# Interface edits in a nanobody against a Papaver phosphotransfer protein

The target is a histidine-containing phosphotransfer protein from Papaver, or possibly one domain of it.

Target sequence: MQGTLIRQQYDELVRMRGVVGLDFIVNVLTTFCNDMDDIISKLETQHMMRHPYIRPKWIEKIKESSHYVGSDKVTEACNEYQKAKKQRKAAKCERALLQLRREFNHVKSEFLEIIELERKIIRIQLQGPDTPAESTGSSSPRQP

Starting nanobody: EVQLVESGGGLVQAGGSLRLSCVASGITLGNGLLAWYRQPPGNERDWVATIYDSLTKSADSVKGRFTVSRDNAKNTLYLQMNSLEPEDTATYYCWDLSRGIWGQGTLVTVSS

Predicted structure:
């Protein structure tokens, strides 16, 4: 079930893959994961150092990026963090940041699986039509 | 209300240039996955170019002539079209993939 949270967004990316190519989609997913990891790490560092002010642009970017990949749980964690910070409830802030990291790590894990599968497909295609298990080049032309 | 509004279309001679703009309102485009499509008269909507963050890709038919870019400070997606050909005549649409939102389009007519 948890894998299906990403599946809807994966289906949209698969549709775009047919237009933009496999390598572009891998680059997009890699860029997303790296950027999100960096921003979340900055938030965690700022929280651990007890800075009194959150940079609104960091939270906004996390929410925007989560919307693009369809992860409501990351957005929810961001909202809980902002709420707890406004209420000055330190324990709730920490809990929300842990939830944010956990939900992002789940999304990242799903995307890393997708990236690995796409790279495997690319390697098979570069080896050419000699791939034995295939319905590729030979099966369609004459199909009954 | 959330809208994407294209502008910059018009009539231009073959070999000329145009820059299309797509301004978002009600949302921030950010670094999301955005695209330009076009629909030639009487034909289906065709992909033109895509941008995500700083990554870009264009269709083979426009490669080297069209460049997609964005300006996050202006919340605007651009399409720079150079060396225009009559076959580039179409209504051009911007598209935000993750939100499923299309603009209303801007007509580009390239005369010979």
């Amino acid at each position: 079930m948890q894998g299906t949270l990403i599946r809807q967004q994966y289906d949209e990316l698969v549709r775009m893959r047919g237009v933009v190519g496999l390598d572009f989609i891998v680059n997009v997913l890699t860029t997303f994961c790296n950027d999100m990891d960096d921003i979340i790490s900055k938030l965690e560092t700022q929280h651990m150092m007890r800075h009194p002010y959150i940079r609104p642009k960091w939270i906004e970017k996390i929410k925007e990026s989560s919307h693009y990949v369809g992860s409501d749980k990351v957005t929810e964690a961001c909202n809980e963090y902002q709420k707890a910070k406004k209420q000055r409830k330190a324990a709730k802030c920490e809990r929300a940041l842990l939830q944010l990291r956990r939900e992002f790590n789940h999304v990242k894990s799903e995307f890393l699986e997708i990236i690995e599968l796409e790279r495997k497909i690319i390697r098979i295609q570069l080896q050419g039509p000699d791939t034995p298990a295939e319905s590729t080049g030979s099966s369609s032309p004459r199909q009954p | 209300e959330v809208q994407l509004v294209e502008s910059g279309g018009g009539l231009v001679q073959a070999g000329g240039s145009l820059r299309l703009s797509c301004v978002a309102s009600g949302i921030t485009l950010g670094n999301g996955l955005l695209a330009w499509y076009r629909q030639p008269p009487g034909n289906e909507r065709d992909w033109v170019a895509t941008i995500y963050d700083s990554l870009t890709k264009s269709a083979d038919s426009v490669k080297g002539r069209f460049t997609v870019s964005r300006d996050n400070a202006k919340n605007t997606l651009y399409l720079q079209m150079n060396s225009l050909e009559p076959e580039d005549t179409a209504t051009y649409y911007c598209w935000d993939l993750s939100r499923g939102i299309w603009g209303q389009g801007t007509l580009v007519t390239v005369s010979s």

The site is mostly helical. It combines the target's nonpolar Leu13, Met16, Val19, Val20 and Val28 with aromatic Phe24, Phe32 and Tyr68, and with charged residues including Glu12, Asp35 and Lys61. Numbering is sequential along each chain and follows no antibody scheme.

All structures and outcomes are computed predictions, not laboratory measurements. Each mutant is built on and compared with the reference, the best design so far, which is initially the starting nanobody.

## 1. Y52R/S98D

Y52R/S98D is expected to be a much weaker binder and is dropped. In the reference, CDR2's Tyr52 lies against target Val28, Thr31 and Phe32, and CDR3's Ser98 meets target Tyr68. The mutant has no reliable pose, perhaps because both edits bring charge to uncharged surfaces.

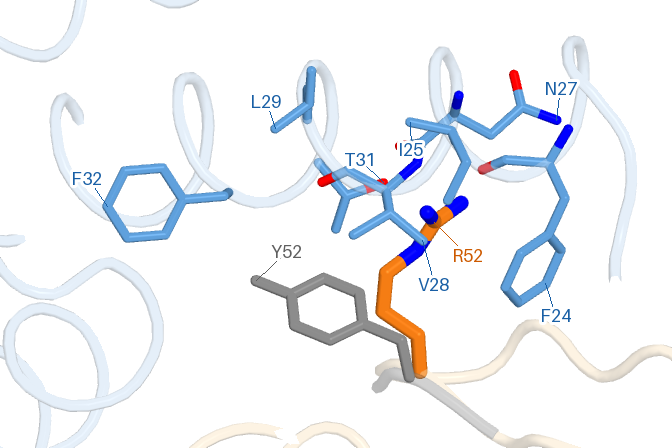
Y52R overlaid on the reference pose near target Val28, Thr31 and Phe32, with the old side chain gray, the new one orange and target residues blue. Each close-up shows one of several predicted models, with close polar atoms joined by dashes; the text follows the consensus of the predictions, so the two can differ.

## 2. T50N/D96G

With T50N/D96G, predicted binding is far weaker, so the reference stands. Binder Thr50 rests on target Phe24, while binder Asp96 has no consistent partner. The mutant cannot be placed confidently. Asparagine may suit the aromatic surface poorly, or glycine may loosen CDR3.

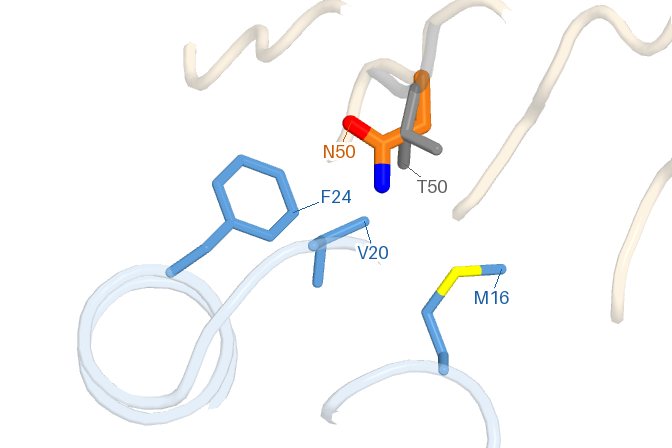
T50N overlaid on the reference pose beside target Met16, Val20 and Phe24.

## 3. G32H

G32H leaves expected binding about the same and is not kept. Gly32 in CDR1 only grazes target Tyr68, and histidine finds no lasting contact, although binder Leu97 now reaches that tyrosine.

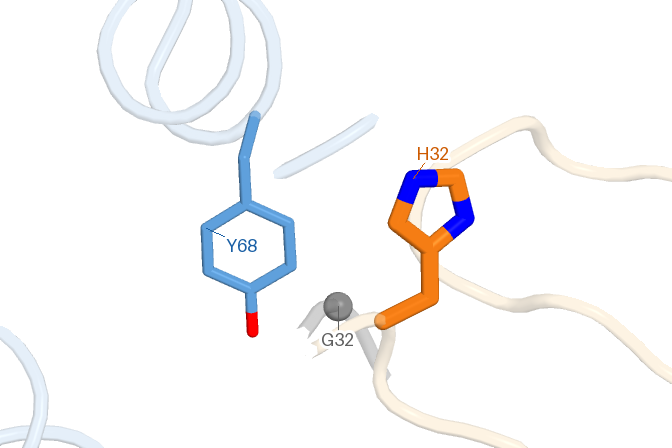
G32H beside target Tyr68.

## 4. Y52L/S98Y

A much weaker binder is expected from Y52L/S98Y, which is discarded. No dependable pose emerges. Leucine may cover target Val28, Thr31 and Phe32 less well than a flat ring, or the new tyrosine may crowd target Tyr68.

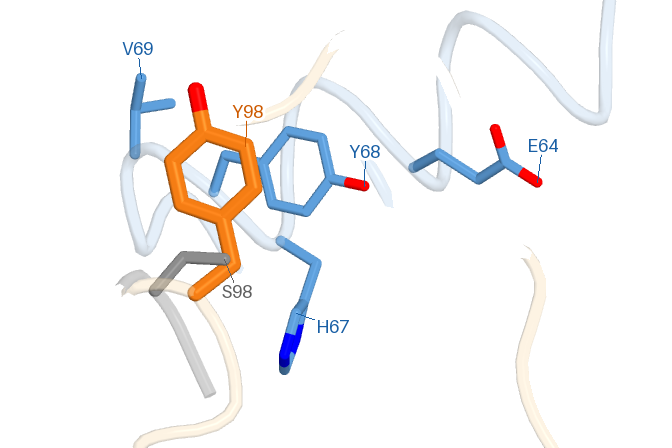
S98Y overlaid on the reference pose near target His67 and Tyr68.

## 5. G32L/Y52F

G32L/Y52F is also predicted to bind far more weakly and is set aside. It adds bulk beside target Tyr68 and removes the hydroxyl from the ring facing target Val28 and Phe32. Its placement is uncertain, and the two effects cannot be separated here.

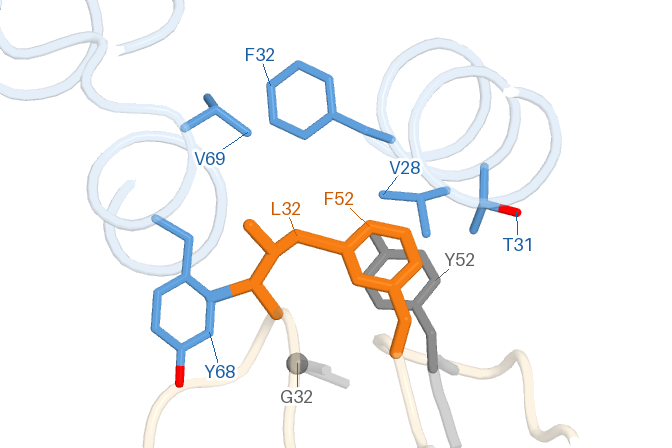
G32L/Y52F with target Val28, Thr31, Phe32 and Tyr68.

## 6. L33V/S98D

Expected binding falls sharply with L33V/S98D, and the reference is retained. Binder Leu33 only brushes target Leu13 and Phe24, and the mutant has no trustworthy pose. S98D also appears in mutant 1, which suggests, without isolating it, that a carboxylate fits poorly beside target Tyr68.

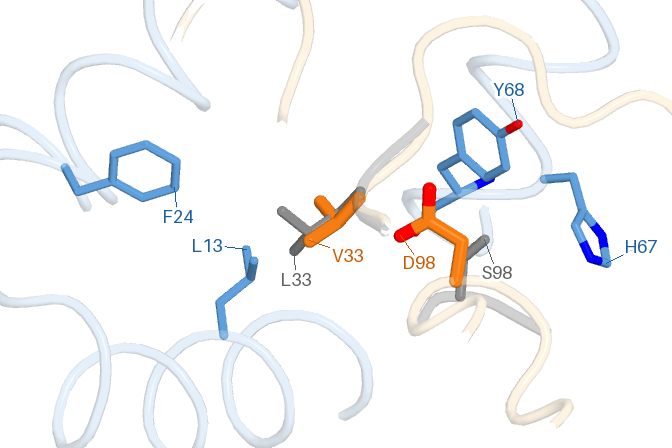
L33V/S98D overlaid on the reference pose with target Leu13, Phe24 and Tyr68.

## 7. T50E/L55N

T50E/L55N is expected to be a much weaker binder and is rejected. Both original CDR2 residues touch target Phe24, and binder Leu55 also covers target Asn27 and Val28. Charged and polar replacements probably pay to shed water there, which could explain the lack of a settled pose.

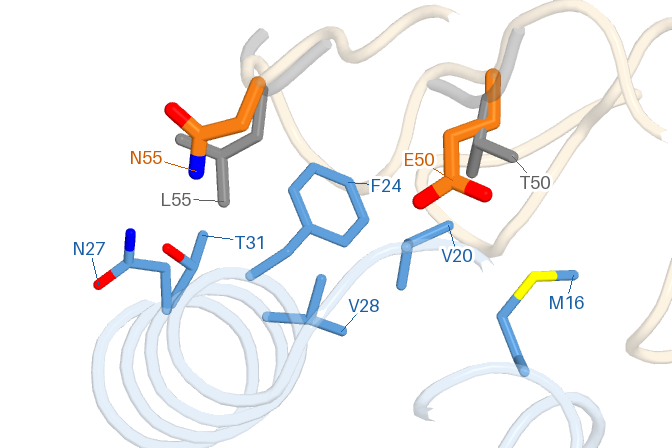
T50E/L55N overlaid on the reference pose near target Phe24, Asn27 and Val28.

## 8. N31I/G100R

N31I/G100R is expected to be a stronger binder and becomes the reference. In CDR1, Asn31 only skims target Lys61 and Tyr68, whereas isoleucine sits against the lysine, plausibly along its hydrocarbon stem. In CDR3, arginine reaches the oppositely charged target Glu12, where glycine offered nothing. Either edit could account for the gain. Binder Leu33 and Tyr52 also engage target Tyr68, while binder Asp53 leaves target Thr31.

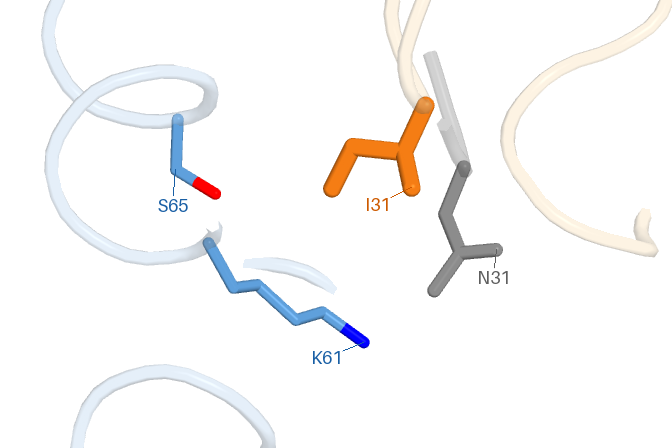
N31I with target Lys61 and Ser65.

## 9. G32H

On the new reference, G32H again makes little difference to predicted binding and is not adopted. Histidine still lacks a regular partner, and binder Ser98 loses a backbone hydrogen bond to target Gln9.

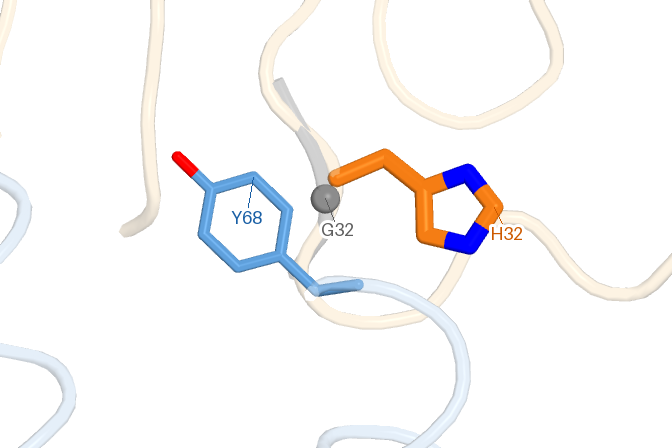
G32H next to target Tyr68.

## 10. Y52R/D53P

Y52R/D53P is expected to bind much more weakly and is dropped. Binder Tyr52 spans target Val28, Thr31 and Tyr68, with binder Asp53 near target Asp35. As in mutant 1, Y52R accompanies an unreliable pose, although proline could also distort CDR2.

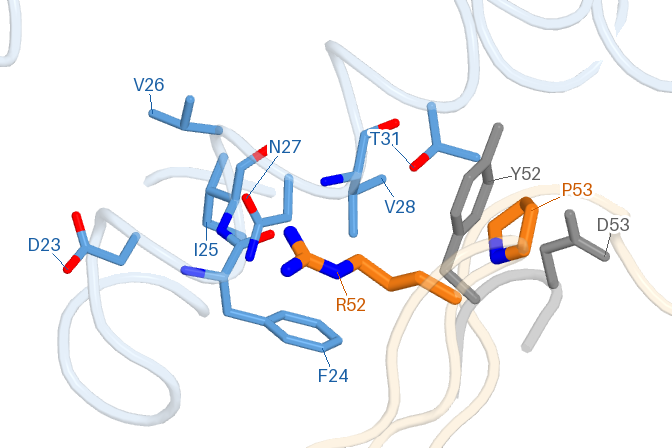
Y52R/D53P overlaid on the reference pose near target Phe24, Asn27, Val28 and Thr31.

## 11. T56S/R99E

Predicted binding is essentially unchanged by T56S/R99E, so the reference stays. Binder position 56 remains marginal to target Phe24. Glutamate at binder position 99 loses arginine's packing against target His67 but still hydrogen-bonds to it, suggesting that charge matters little here.

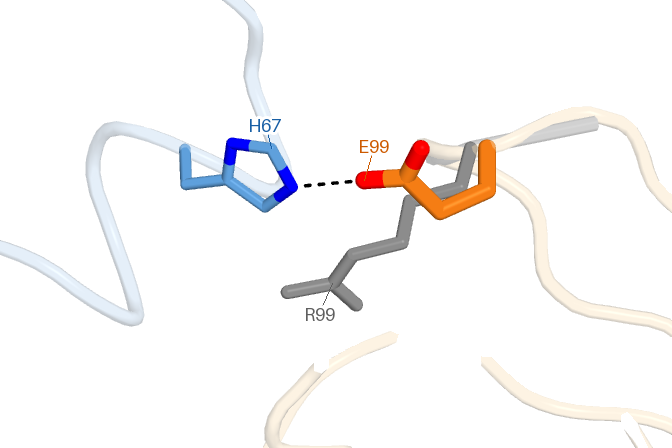
R99E beside target His67.

## 12. Y52F

Y52F alone is expected to give a stronger binder and is carried forward. The ring keeps target Val28 and Tyr68 and trades target Thr31 for Phe32. Losing the hydroxyl probably suits these largely nonpolar surroundings.

Binder Ile31 gains target Phe32 and Ser65, though other contacts lapse, including binder Lys57's hydrogen bond to the target Val20 backbone. The result casts suspicion on G32L in mutant 5, but the backgrounds differ.

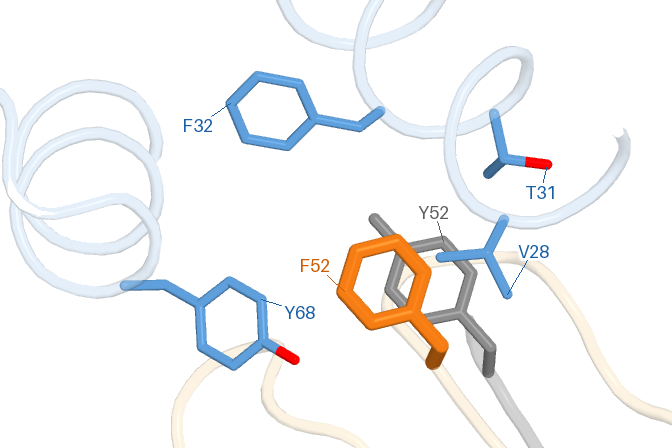
Y52F among target Val28, Thr31, Phe32 and Tyr68.

## 13. G32H/S98A

G32H/S98A is expected to be a weaker binder and is not kept. Binder Ser98 hydrogen-bonds to target Tyr68 in this reference, whereas alanine only rests against it. Binder His32 scarcely reaches target Glu64 and Tyr68 and was neutral earlier, so the missing hydroxyl is the likelier cause.

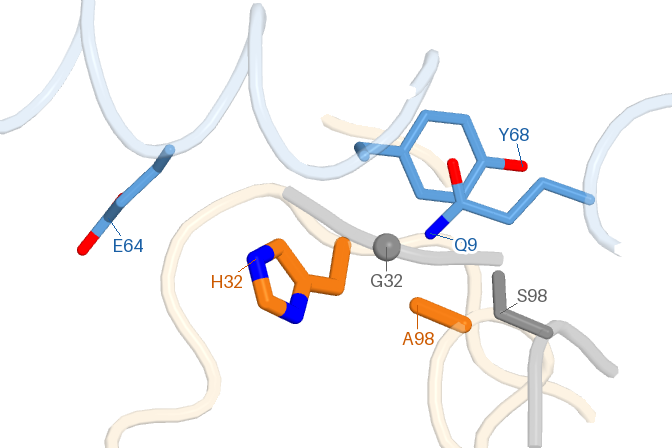
G32H/S98A with target Gln9, Glu64 and Tyr68.

## 14. D53R/S58Y

Predicted binding strengthens with D53R/S58Y, making it the reference. Binder Asp53 pairs with target Lys61 but lies against the like-charged target Asp35. Arginine reverses this arrangement, forming a salt bridge with Asp35 while sitting near Lys61. It also hydrogen-bonds to target Ser65 and lies along target Thr31 and Phe32.

Binder position 58 has no stable contact before or after, so D53R probably contributes more, although it is not tested alone.

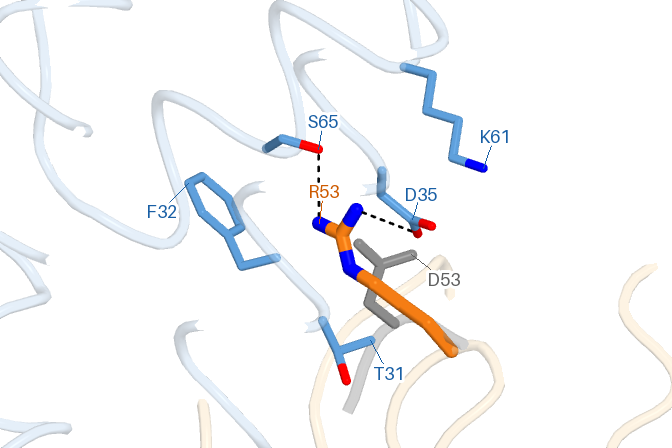
D53R with target Thr31, Phe32, Asp35, Lys61 and Ser65.

## 15. G32H/R99S

A stronger binder is expected from G32H/R99S, and both edits are kept. This time histidine settles against target Tyr68, as does binder Ile31, which gives up a backbone hydrogen bond to target Glu64. Binder Leu33 gains one to Tyr68 and also touches target Val28.

Neither residue at binder position 99 holds a contact. The accumulated edits may let CDR1 make use of histidine, but an indirect effect of R99S remains possible.

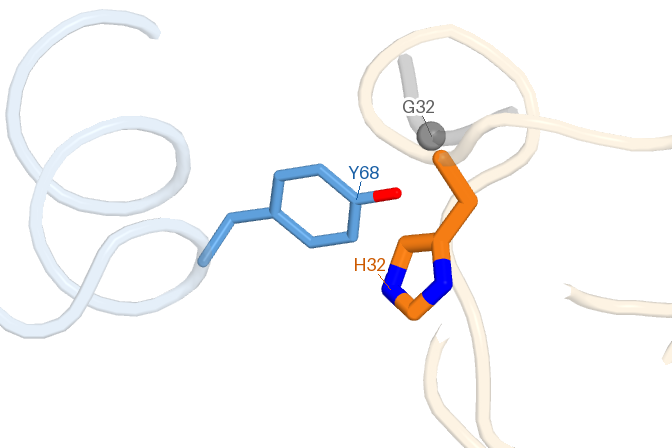
G32H with target Tyr68.

## 16. I31F/L97E

I31F/L97E is predicted to be a far weaker binder and is discarded. Binder Ile31 fits among target Lys61, Glu64 and Tyr68, and binder Leu97 against target Gln9, Glu12 and Leu13. The mutant has no convincing pose. Phenylalanine may be too bulky, or glutamate may be repelled by Glu12.

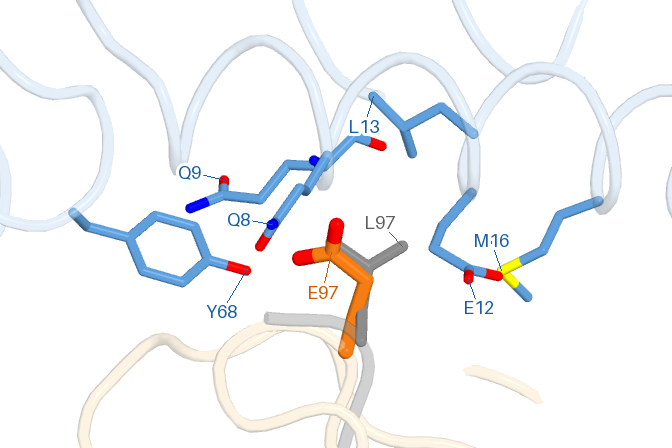
L97E overlaid on the reference pose near target Gln9, Glu12 and Leu13.

## 17. L55H/S98R

With L55H/S98R, expected binding is much weaker, and the reference holds. Binder position 55 exchanges target Asn27, Val28 and Thr31 for Phe24, while position 98 leaves target Gln9 and Tyr68 for His67. Binder Ile31 also loses packing against target Lys61, and binder Arg53 against target Phe32 and Asp35, suggesting that the whole interface shifts.

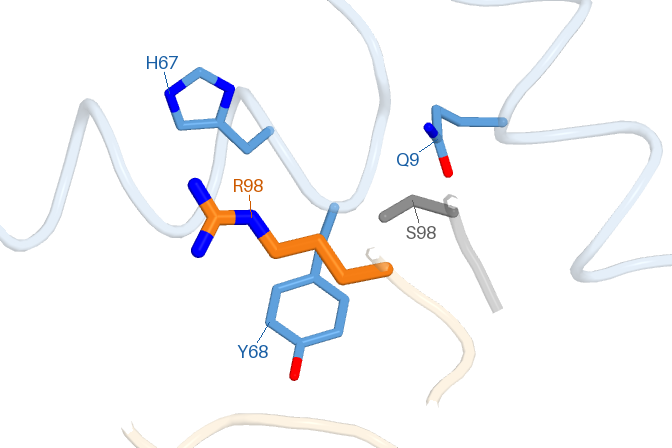
S98R with target Gln9, His67 and Tyr68.

## 18. H32D

H32D is expected to be a weaker binder and is not adopted. Aspartate still touches target Tyr68, but binder Leu33 loses its backbone hydrogen bond there, and binder Ser98 parts from target Gln9. A carboxylate probably supports this arrangement less well than histidine's ring.

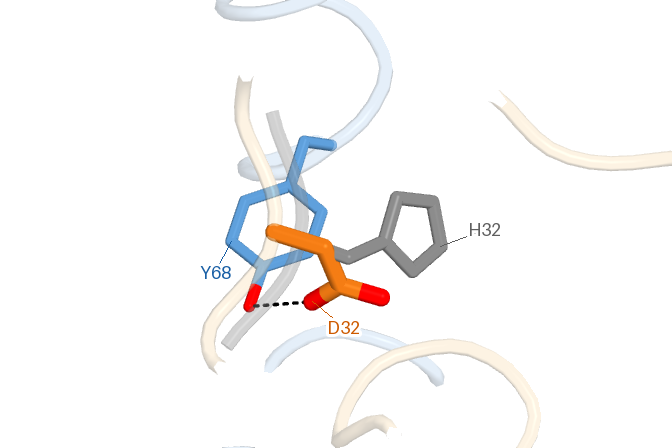
H32D beside target Tyr68.

## Final design and target preferences

The best design is mutant 15, which carries N31I/G32H/Y52F/D53R/S58Y/R99S/G100R. It is expected to be a much stronger binder than the start, and its interface is predicted with confidence.

Final sequence: EVQLVESGGGLVQAGGSLRLSCVASGITLGIHLLAWYRQPPGNERDWVATIFRSLTKYADSVKGRFTVSRDNAKNTLYLQMNSLEPEDTATYYCWDLSSRIWGQGTLVTVSS

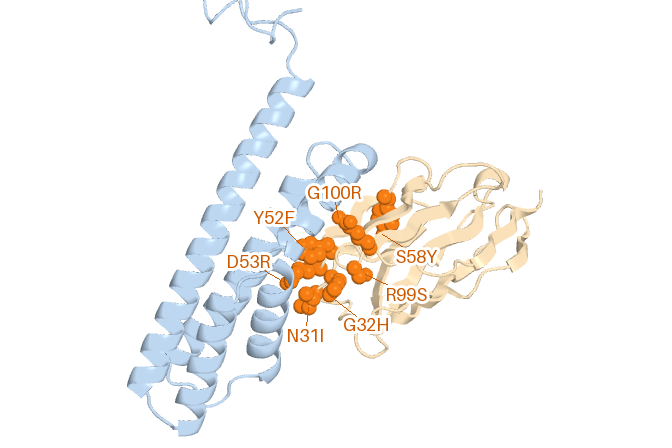
The final complex, with the target pale blue, the binder pale orange and side chains that differ from the start as orange spheres.

The predictions favor a nonpolar core, with binder Phe52 against target Val28, Thr31, Phe32 and Tyr68, supported by binder Leu33, Thr50 and Leu55. Binder Leu97 covers target Leu13, while the unedited Trp47 and Trp95 cover target Val20 and Met16, respectively. Around target Tyr68, they favor aliphatic Ile31, a small hydroxyl-bearing Ser98 and, in the final background, His32. Binder arginines at 53 and 100 complement target Asp35 and Glu12, while position 99 appears tolerant.

The predictions disfavor aspartate at binder position 32. With less certainty, because these edits come in pairs, they also argue against losing the ring at 52, placing more polar or charged residues at 50, 55 or 97, enlarging Ile31 and replacing Ser98.